A surface that sets carboxylates beside exposed hydrophobic side chains poses two problems at once: a binder has to cover the nonpolar atoms, and it has to compensate any charged group that it shields from water. The mostly helical site considered here, on a hemerythrin-like domain-containing protein from Alphaproteobacteria, was of this kind, and the binder was a nanobody (VHH). All structures were models, and every effect on binding came from calculation rather than experiment.

Target sequence: MKVGIPSVDFEHKALIDEINALGDLLETNTAVDKITARLGAIHALIEGHFALEEKIMLDMGYNGYHAHKEDHNRLLEQIRDIMDDTVVADQVDIAATLGARLDAWFSVHLRTFDRSFHTHIKS

Starting nanobody: QLQLVESGGGLVQAGGSLRLSCTASGSNRTMGWFRQGPGKEREFVAVINVKTGNEYYVDSVKGRFTISRDNAKNTLYLQMNSLKSEDTAVYYCAAISSTGPFQFYWGKGTRVTVSS

This is the structural model for those sequences.
């Protein structure tokens, strides 16, 4: 999924790849501390990605900045809740489900919010 | 800053019981216990989701150890029953804070020694 800003599009792909790698890791019944470290790395990438988008929006005077930042904050909290559930879940039962949930949440963000911002930049 | 203070460790004979406590100074999403035996790496023991109460245990302690939490006191417990010599370790309280990086933060530990 691309939005037409190379550094942002690169980070989107990296985040999708990390979410898919988490799904693979969960299927191998990996120890809680390793799962937690992977979730922490993904959360940090998402936070960094959102900070980059927000800085670009501010630098360009994008009038949708406040709405977009509020959505970023909401998504970050939802992702932390999913990660909290992943840490305590029976690893056998969650591998395919939680990877797919994280991928779905992030993909919706890529399609709707980032495409709206991309359209604004081109106009 | 998240601060975690453990207590309740000590010397106990095999087959005995101990209850560990950990008081947290901040708001947490997940809390748990890890341990490090002599010459070994730190290993997972048990974890609880503070919001949902869901629990998860390493297989070697299932049926013997129980994790629990007193929300009013912001205190985490580990009830350890049927103790074995291989349970000898420094036990660390751990928590994932409600804010900041998603990672475990650690207490200083409390020593448990199980003698034969």
């Amino acid at each position: 999924m691309k939005v037409g800003i190379p550094s942002v599009d690169f980070e989107h792909k990296a985040l999708i790849d990390e979410i898919n790698a988490l799904g693979d890791l969960l299927e191998t019944n990996t120890a809680v501390d390793k799962i937690t470290a992977r979730l922490g790395a993904i959360h940090a990438l998402i936070e960094g990605h959102f900070a980059l988008e927000e800085k670009i929006m501010l630098d360009m005077g994008y009038n949708g900045y406040h709405a977009h930042k509020e959505d970023h904050n909401r998504l970050l909290e939802q992702i932390r809740d999913i990660m909290d559930d992943t840490v305590v879940a029976d690893q056998v039962d969650i591998a395919a489900t939680l990877g797919a949930r994280l991928d779905a949440w992030f993909s919706v963000h890529l399609r709707t919010f980032d495409r709206s911002f991309h359209t604004h930049i081109k106009s | 800053q998240l601060q975690l203070v453990e207590s309740g460790g000590g010397l106990v004979q095999a087959g005995g019981s101990l209850r560990l406590s950990c008081t947290a100074s901040g708001s947490n999403r997940t809390m748990g216990w890890f341990r490090q035996g002599p010459g070994k790496e730190r290993e997972f023991v048990a974890v609880i989701n503070v919001k949902t109460g869901n629990e998860y245990y390493v297989d070697s302690v299932k049926g013997r150890f129980t994790i629990s939490r007193d929300n009013a006191k912001n205190t985490l417990y580990l009830q350890m029953n049927s103790l074995k010599s291989e349970d000898t370790a420094v036990y660390y309280c751990a928590a994932i804070s409600s804010t900041g990086p998603f990672q475990f933060y650690w207490g200083k530990g409390t020593r448990v020694t199980v003698s034969s």

Residues were numbered sequentially along each chain, without an antibody scheme. In the starting model, binder Arg29 formed salt bridges with target Glu77, Asp81 and Asp84, while binder Phe102 lay across the helices bearing target Leu39 and Met83. Binder Val47, Asn49 and Tyr56 met the target's loop residue Val88. Each candidate was made from, and compared with, the best design up to that point, termed the reference.

Candidate 1, p.Arg29Asn + p.Thr30Tyr + p.Gly100Tyr + p.Phe102Tyr, came out far behind in the prediction. No reliable complex was obtained. Asparagine could not supply the salt bridges of binder Arg29, and a bulky ring replaced the glycine whose backbone had hydrogen-bonded to target Arg80, but the four substitutions could not be judged separately.

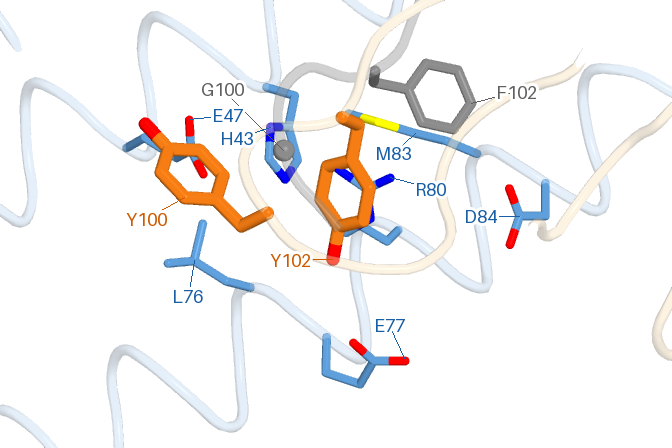
Binder p.Phe102Tyr and p.Gly100Tyr laid onto the earlier pose, with old side chains gray, new ones orange and target residues, including His43, Arg80 and Met83, blue. The close-ups each come from a single predicted structure, whose polar contacts are dashed; a bond that most other predictions lack is treated as absent in the text.

Candidate 2, p.Arg29Lys + p.Thr30Val + p.Asn49Arg, was predicted to be beneficial and became the reference. Binder Arg49 replaced a hydrogen bond to target Asp85 with salt bridges to Asp81 and Asp85. Binder Val30 rested against target Asp84 and Val88, which threonine had only grazed, and binder Ile96 gained contact with target Val87. These gains apparently outweighed the loss of salt bridges at position 29, where lysine merely lay against target Asp84.

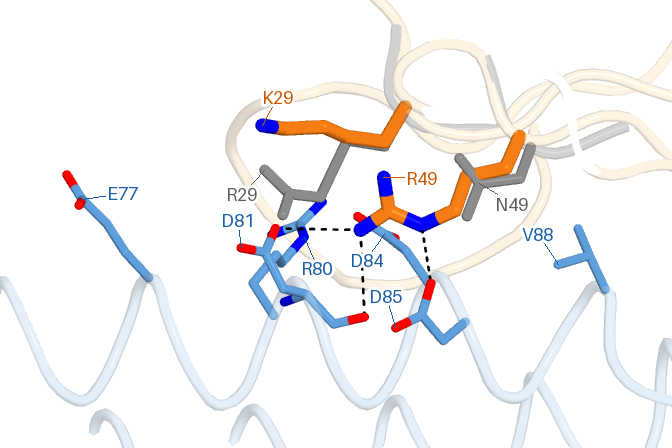
Binder p.Asn49Arg and p.Arg29Lys with target Glu77, Asp81, Asp84, Asp85 and Val88.

Candidate 3 carried p.Val30Leu alone, which was expected to hurt greatly. The nanobody could no longer be placed with confidence. Leucine is longer than valine and branches one carbon farther from the backbone, so its shape may have fitted poorly against target Asp84 and Val88 despite its similar hydrophobicity.

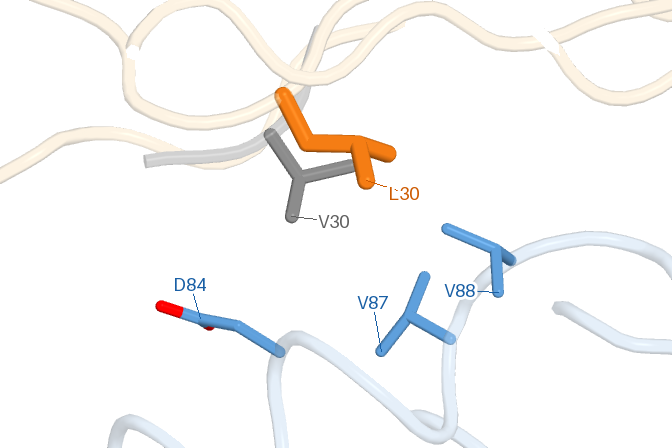
Binder p.Val30Leu beside target Asp84, Val87 and Val88.

With p.Lys51Val + p.Tyr56Arg + p.Ser97Arg + p.Gly100Asn, candidate 4 fell far behind in the prediction. In the reference, binder Tyr56 covered the target loop at Val88, Ala89 and Asp90, and the backbones of binder Ser97 and Gly100 bonded to target Arg80. Either region might have been disturbed, but there was no dependable pose to show which.

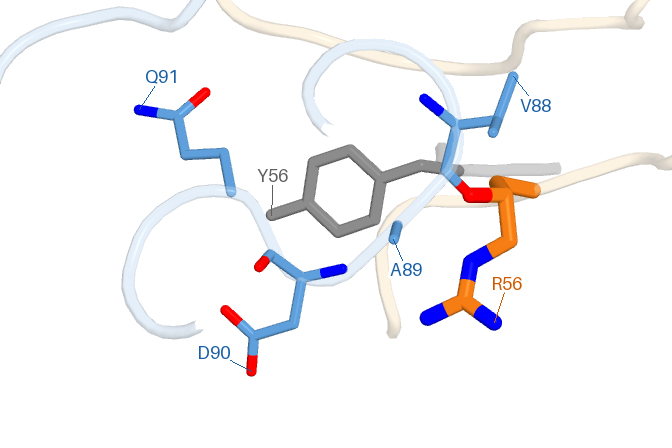
Binder p.Tyr56Arg near target Val88, Ala89, Asp90 and Gln91.

Candidate 5, p.Arg49Ser + p.Tyr56His + p.Ser97Lys + p.Phe104Trp, was predicted to be about neutral and was not retained. Binder Ser49 gave up the salt bridges but still met target Val88, and binder His56 only brushed the loop. Binder Trp104 added a hydrogen bond to target Thr36, possibly offsetting these losses. The bond from position 97 to target Arg80 survived, as a backbone interaction can when the side chain changes.

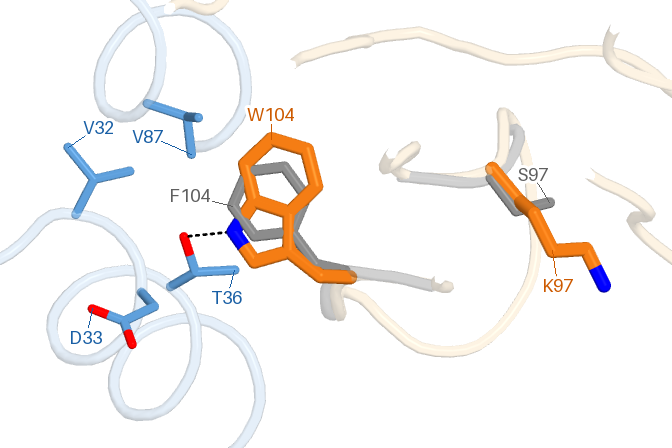
Binder p.Phe104Trp and p.Ser97Lys, shown with target Val32, Asp33, Thr36 and Val87.

The single substitution in candidate 6, p.Ser97Asn, was predicted to be strongly deleterious. It left the binding pose unresolved. The contacts did not explain this, since binder Ser97 engaged target Arg80 through its backbone and lysine had been accommodated there in candidate 5.

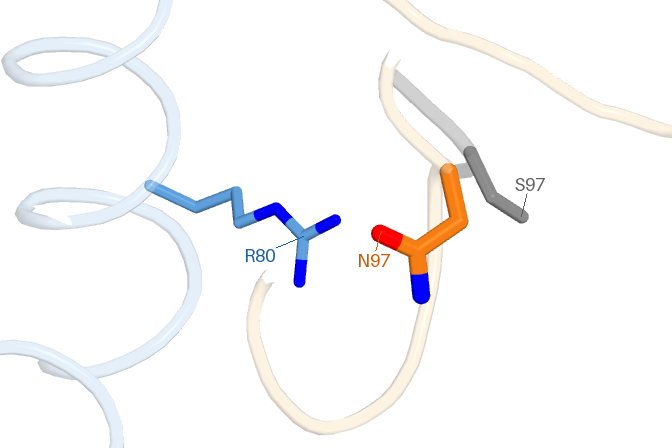
Binder p.Ser97Asn laid onto the earlier pose beside target Arg80.

In candidate 7, p.Phe104Thr was expected to hurt severely. Binder Phe104 had covered target Val32, Thr36 and Val87, and without it no convincing complex formed in the model. Since tryptophan had kept much of this packing, the patch probably required a large side chain with a broad nonpolar face, which threonine lacks.

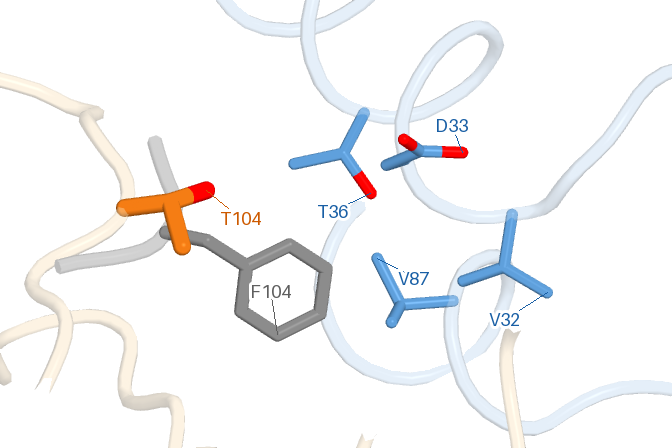
Binder p.Phe104Thr placed on the earlier pose with target Val32, Thr36 and Val87.

Candidate 8 combined p.Val30Leu + p.Thr99Val + p.Phe102Pro and came out far behind in the prediction. Its placement was uncertain. Proline removed an aromatic ring that had touched target Leu39, His43, Met83 and their neighbours, but p.Val30Leu had been damaging alone, so the cost of the other substitutions remained unknown.

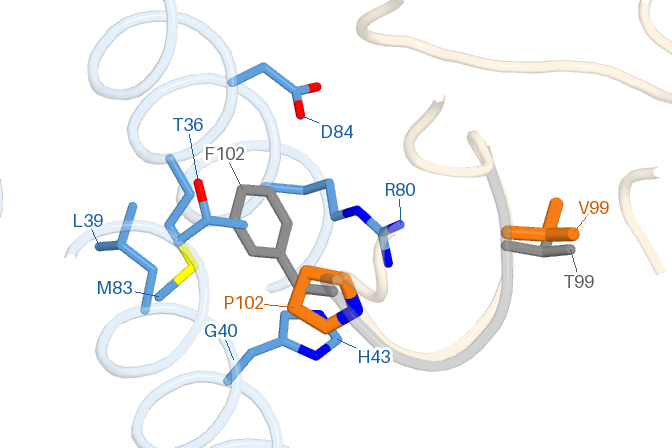
Binder p.Phe102Pro and p.Thr99Val on the earlier pose, with target Leu39, His43, Arg80 and Met83.

For candidate 9, p.Arg49Ser + p.Ser98Ala + p.Phe102Pro, the predicted effect was strongly deleterious. Again no trustworthy pose emerged. Binder Ser49 had been compatible with a complex in candidate 5, and binder Ser98 had hardly reached target Arg80. The likeliest cause was therefore the proline, which both removed the ring and constrained the binder's loop.

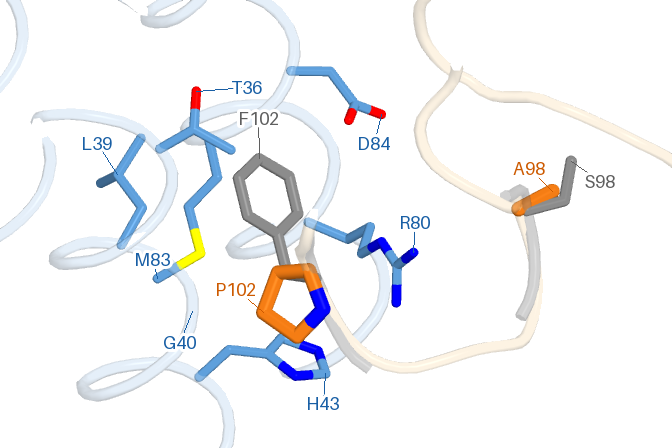
Binder p.Phe102Pro and p.Ser98Ala on the earlier pose, with target Thr36, Leu39, His43 and Met83.

Candidate 10, p.Lys29Arg + p.Arg49Asn + p.Ile96Tyr, was expected to hurt by a wide margin. Binder Arg29 regained its salt bridges, while position 49 exchanged its own for a hydrogen bond to target Asp85. Binder Tyr96 bonded to target Thr36, yet binder Phe102 lost contact with target His43 and Asp84, and binder Phe34 with target Asp33. The larger residue at 96 may have displaced nearby packing, although it was not tested alone.

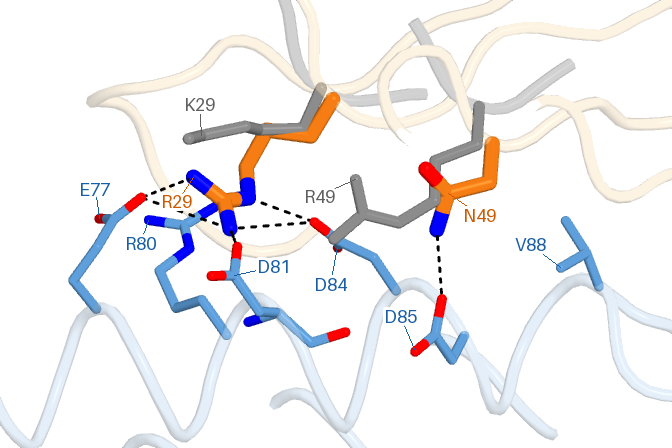
Binder p.Arg49Asn and p.Lys29Arg among target Glu77, Asp81, Asp84 and Asp85.

Candidate 11, p.Lys29Arg by itself, came out ahead in the prediction and was adopted as the reference. Where lysine had only packed against target Asp84, arginine bridged to Glu77, Asp81 and Asp84. Its broad guanidinium group can donate hydrogen bonds in several directions, which plausibly suited this acidic cluster. The gain came despite the nearby positive charge of target Arg80 and the loss of that residue's contact with binder Phe102.

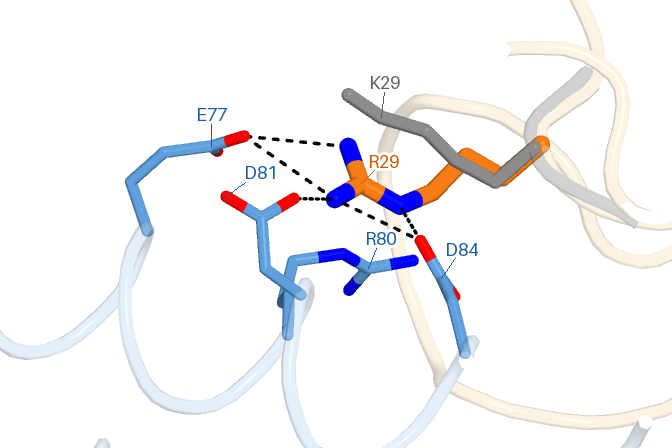
Binder p.Lys29Arg facing target Glu77, Arg80, Asp81 and Asp84.

The substitutions of candidate 12, p.Asn28Thr + p.Arg49Asn + p.Glu55Tyr + p.Phe102Tyr, were together expected to help, and all were carried into the reference. Binder Tyr102 kept the ring against target Thr36, Leu39, His43 and Met83, and added hydrogen bonds to the Met83 and Asp84 backbone and the Asp84 side chain. Binder Thr28 made no persistent contact and Tyr55 only a marginal one. Position 49 lost its salt bridges and binder Ser97 its bond to target Arg80, while packing shifted around target Val32 and Val88. The tyrosine hydroxyl was a plausible source of the gain, but no variant isolated it.

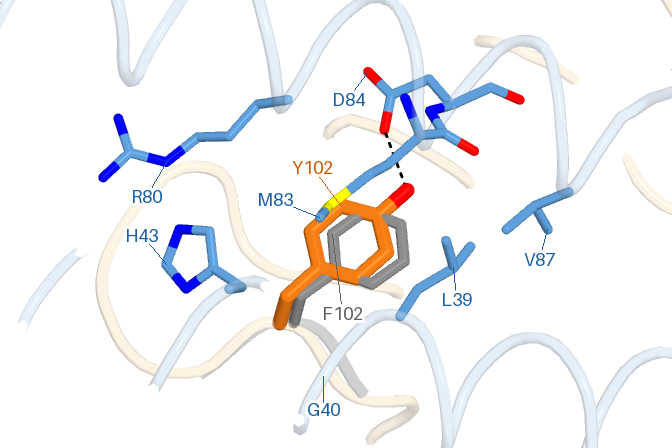
Binder p.Phe102Tyr among target Leu39, His43, Met83 and Asp84.

Candidate 13 introduced p.Tyr102Pro, which was predicted to be highly deleterious. Proline touched target Gly40, His43 and Arg80 but lost the packing against Thr36, Leu39 and Met83, along with all the tyrosine's hydrogen bonds. New contacts by binder Ile96 did not compensate. This single substitution supported the suspicion raised by candidate 9, that proline could not stand in for an aromatic ring here.

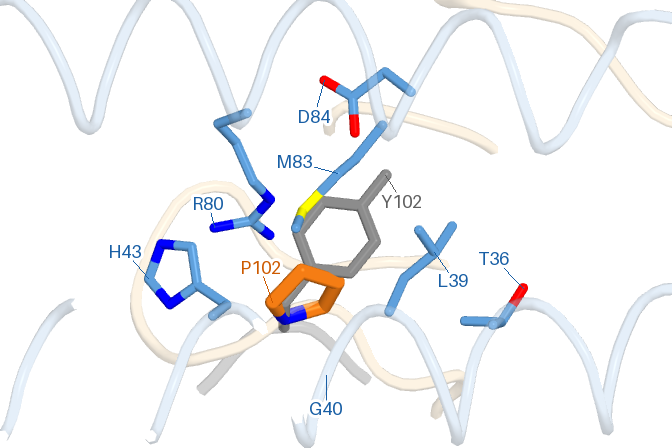
Binder p.Tyr102Pro with target Leu39, Gly40, His43, Arg80 and Met83.

Candidate 14, p.Arg29Tyr + p.Lys51Glu + p.Tyr102Phe, finished far behind in the prediction. No pose could be assigned reliably. The substitutions removed the charge of binder Arg29 and the hydroxyl of Tyr102, and put a carboxylate where binder Lys51 had paired with target Asp81. Poorer charge complementarity with the acidic helix was a reasonable, though unproven, explanation.

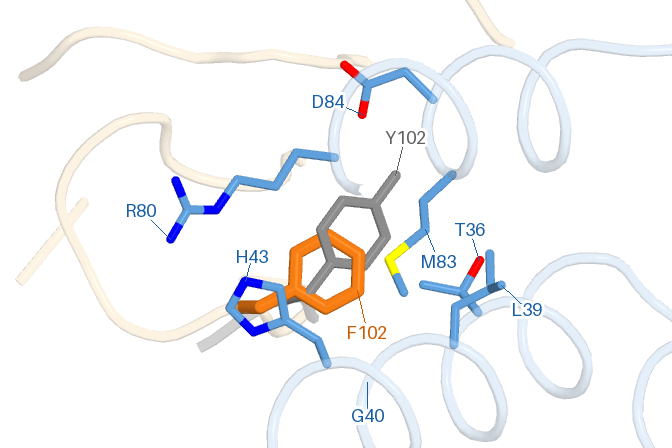
Binder p.Tyr102Phe laid onto the earlier pose with target Leu39, His43, Met83 and Asp84.

In candidate 15, p.Val30Ile came out roughly level in the prediction, and valine was kept. Isoleucine stayed against target Asp84 and leaned on Val87 instead of Val88. Like valine and the starting threonine, but unlike its isomer leucine, it branches at the beta carbon, suggesting that shape mattered more than volume at this position.

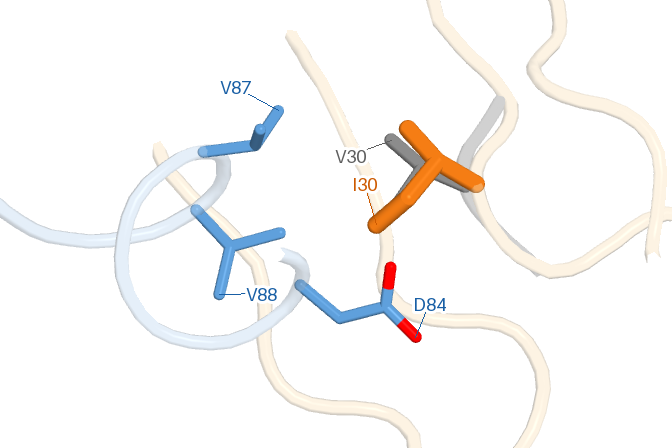
Binder p.Val30Ile beside target Asp84, Val87 and Val88.

Candidate 16, p.Asn49Ser + p.Tyr55Thr + p.Pro101His + p.Tyr102Phe, was predicted to be deleterious. Phenylalanine still packed between the target helices but could not hydrogen-bond to Met83 or Asp84. Contacts at binder positions 49 and 55 were unchanged, and binder His101 only skimmed target Arg80. This was consistent with a useful hydroxyl at 102, although losing the neighbouring proline might also have loosened the loop.

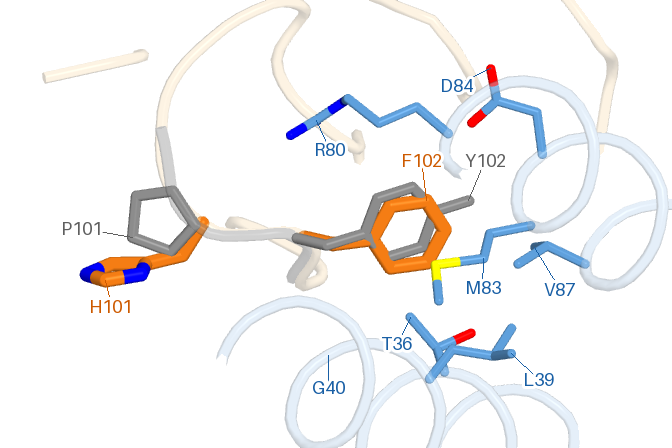
Binder p.Tyr102Phe and p.Pro101His with target Leu39, Arg80, Met83 and Asp84.

The set p.Ile96Lys + p.Thr99Pro + p.Tyr102Phe, in candidate 17, was expected to hurt greatly. The model gave no credible arrangement of the two proteins. Besides deleting the hydroxyl, the set placed a charge near target Thr36 and Val87 and a proline in the binder loop leading to position 102. Any of these could have contributed.

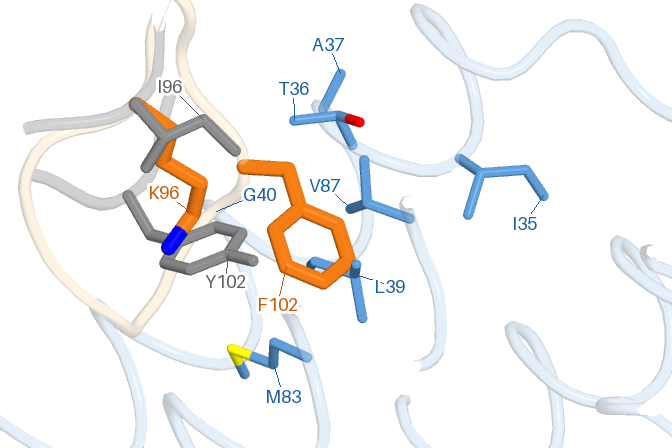
Binder p.Tyr102Phe and p.Ile96Lys on the earlier pose, with target Thr36, Leu39, Met83 and Val87.

Candidate 18 carried p.Val30Lys + p.Ile48Arg + p.Asn49Asp + p.Gly100Ile and ended far behind in the prediction. Without a secure pose, the cause could only be inferred. Binder Val30 and Asn49 had both lain against the nonpolar target Val88, where charges would be costly to bury, and an aspartate at 49 might also have been repelled by target Asp85. Replacing binder Gly100 may have added backbone strain.

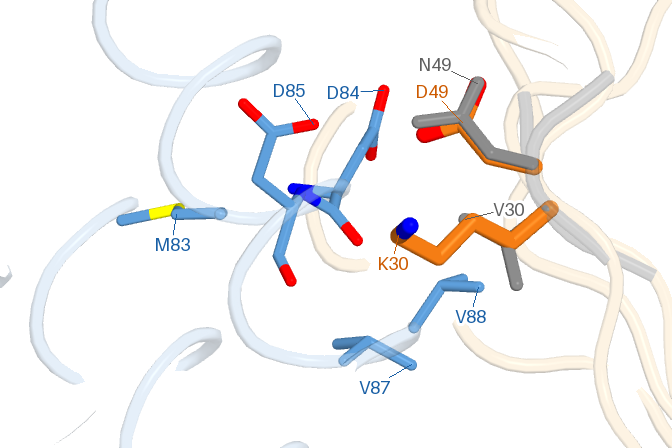
Binder p.Val30Lys and p.Asn49Asp on the earlier pose, with target Asp84, Asp85, Val87 and Val88.

Candidate 19, p.Arg29Asn + p.Val47Ser + p.Tyr102Val, was predicted to be severely deleterious. The nanobody adopted a different pose, with binder Asn29 against target Ala51 and binder Val102 against target Gly48 and His49. Removing the arginine's salt bridges, the aromatic ring and the valine that met target Val88 probably left too little to specify the original site.

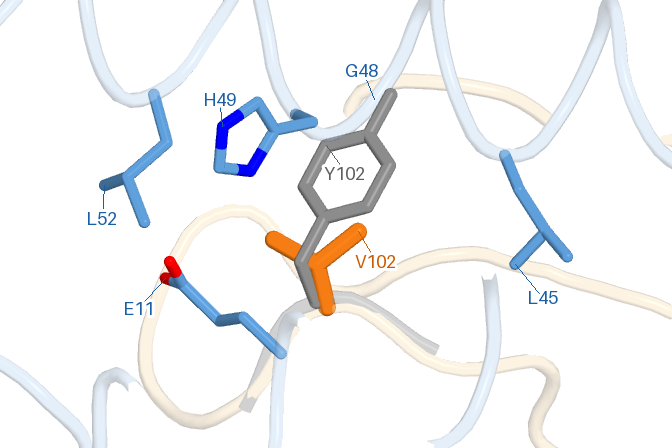
Binder p.Tyr102Val, with the old binder laid onto the new pose, near target Leu45, Gly48, His49 and Leu52.

The best design overall was candidate 12, which came out far ahead of the start in the prediction and had a confidently modelled interface. It differed from the start by p.Asn28Thr + p.Thr30Val + p.Glu55Tyr + p.Phe102Tyr, positions 29 and 49 having returned to their starting residues.

Final nanobody: QLQLVESGGGLVQAGGSLRLSCTASGSTRVMGWFRQGPGKEREFVAVINVKTGNYYYVDSVKGRFTISRDNAKNTLYLQMNSLKSEDTAVYYCAAISSTGPYQFYWGKGTRVTVSS

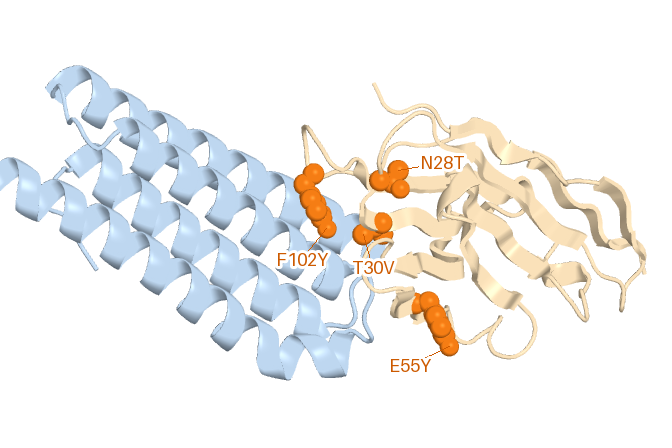
The whole final complex, with the target pale blue, the binder pale orange and side chains that differ from the start as orange spheres.

Taken together, the predictions favored an interface carried by binder positions 29 and 102. At 29 they preferred arginine to lysine opposite target Glu77, Asp81 and Asp84, with binder Lys51 also pairing with the acidic helix. At 102 they favored an aromatic ring between the target helices, probably best as tyrosine, whose hydroxyl could reach target Met83 and Asp84. In support, they favored a beta-branched hydrophobic residue, valine or isoleucine, at 30 and a large aromatic residue at 104 over target Thr36. Position 49 accommodated asparagine, arginine or serine in suitable combinations, and no separate benefit was established for binder Thr28 or Tyr55.

The clearest residues to avoid, each predicted to be strongly deleterious alone, were leucine at 30, asparagine at 97, proline at 102 and threonine at 104. On the weaker evidence of combined substitutions, the predictions also disfavored replacing binder Gly100, adding bulk or charge at 96, removing the positive charge at 29, and presenting carboxylates to the target's acidic helix.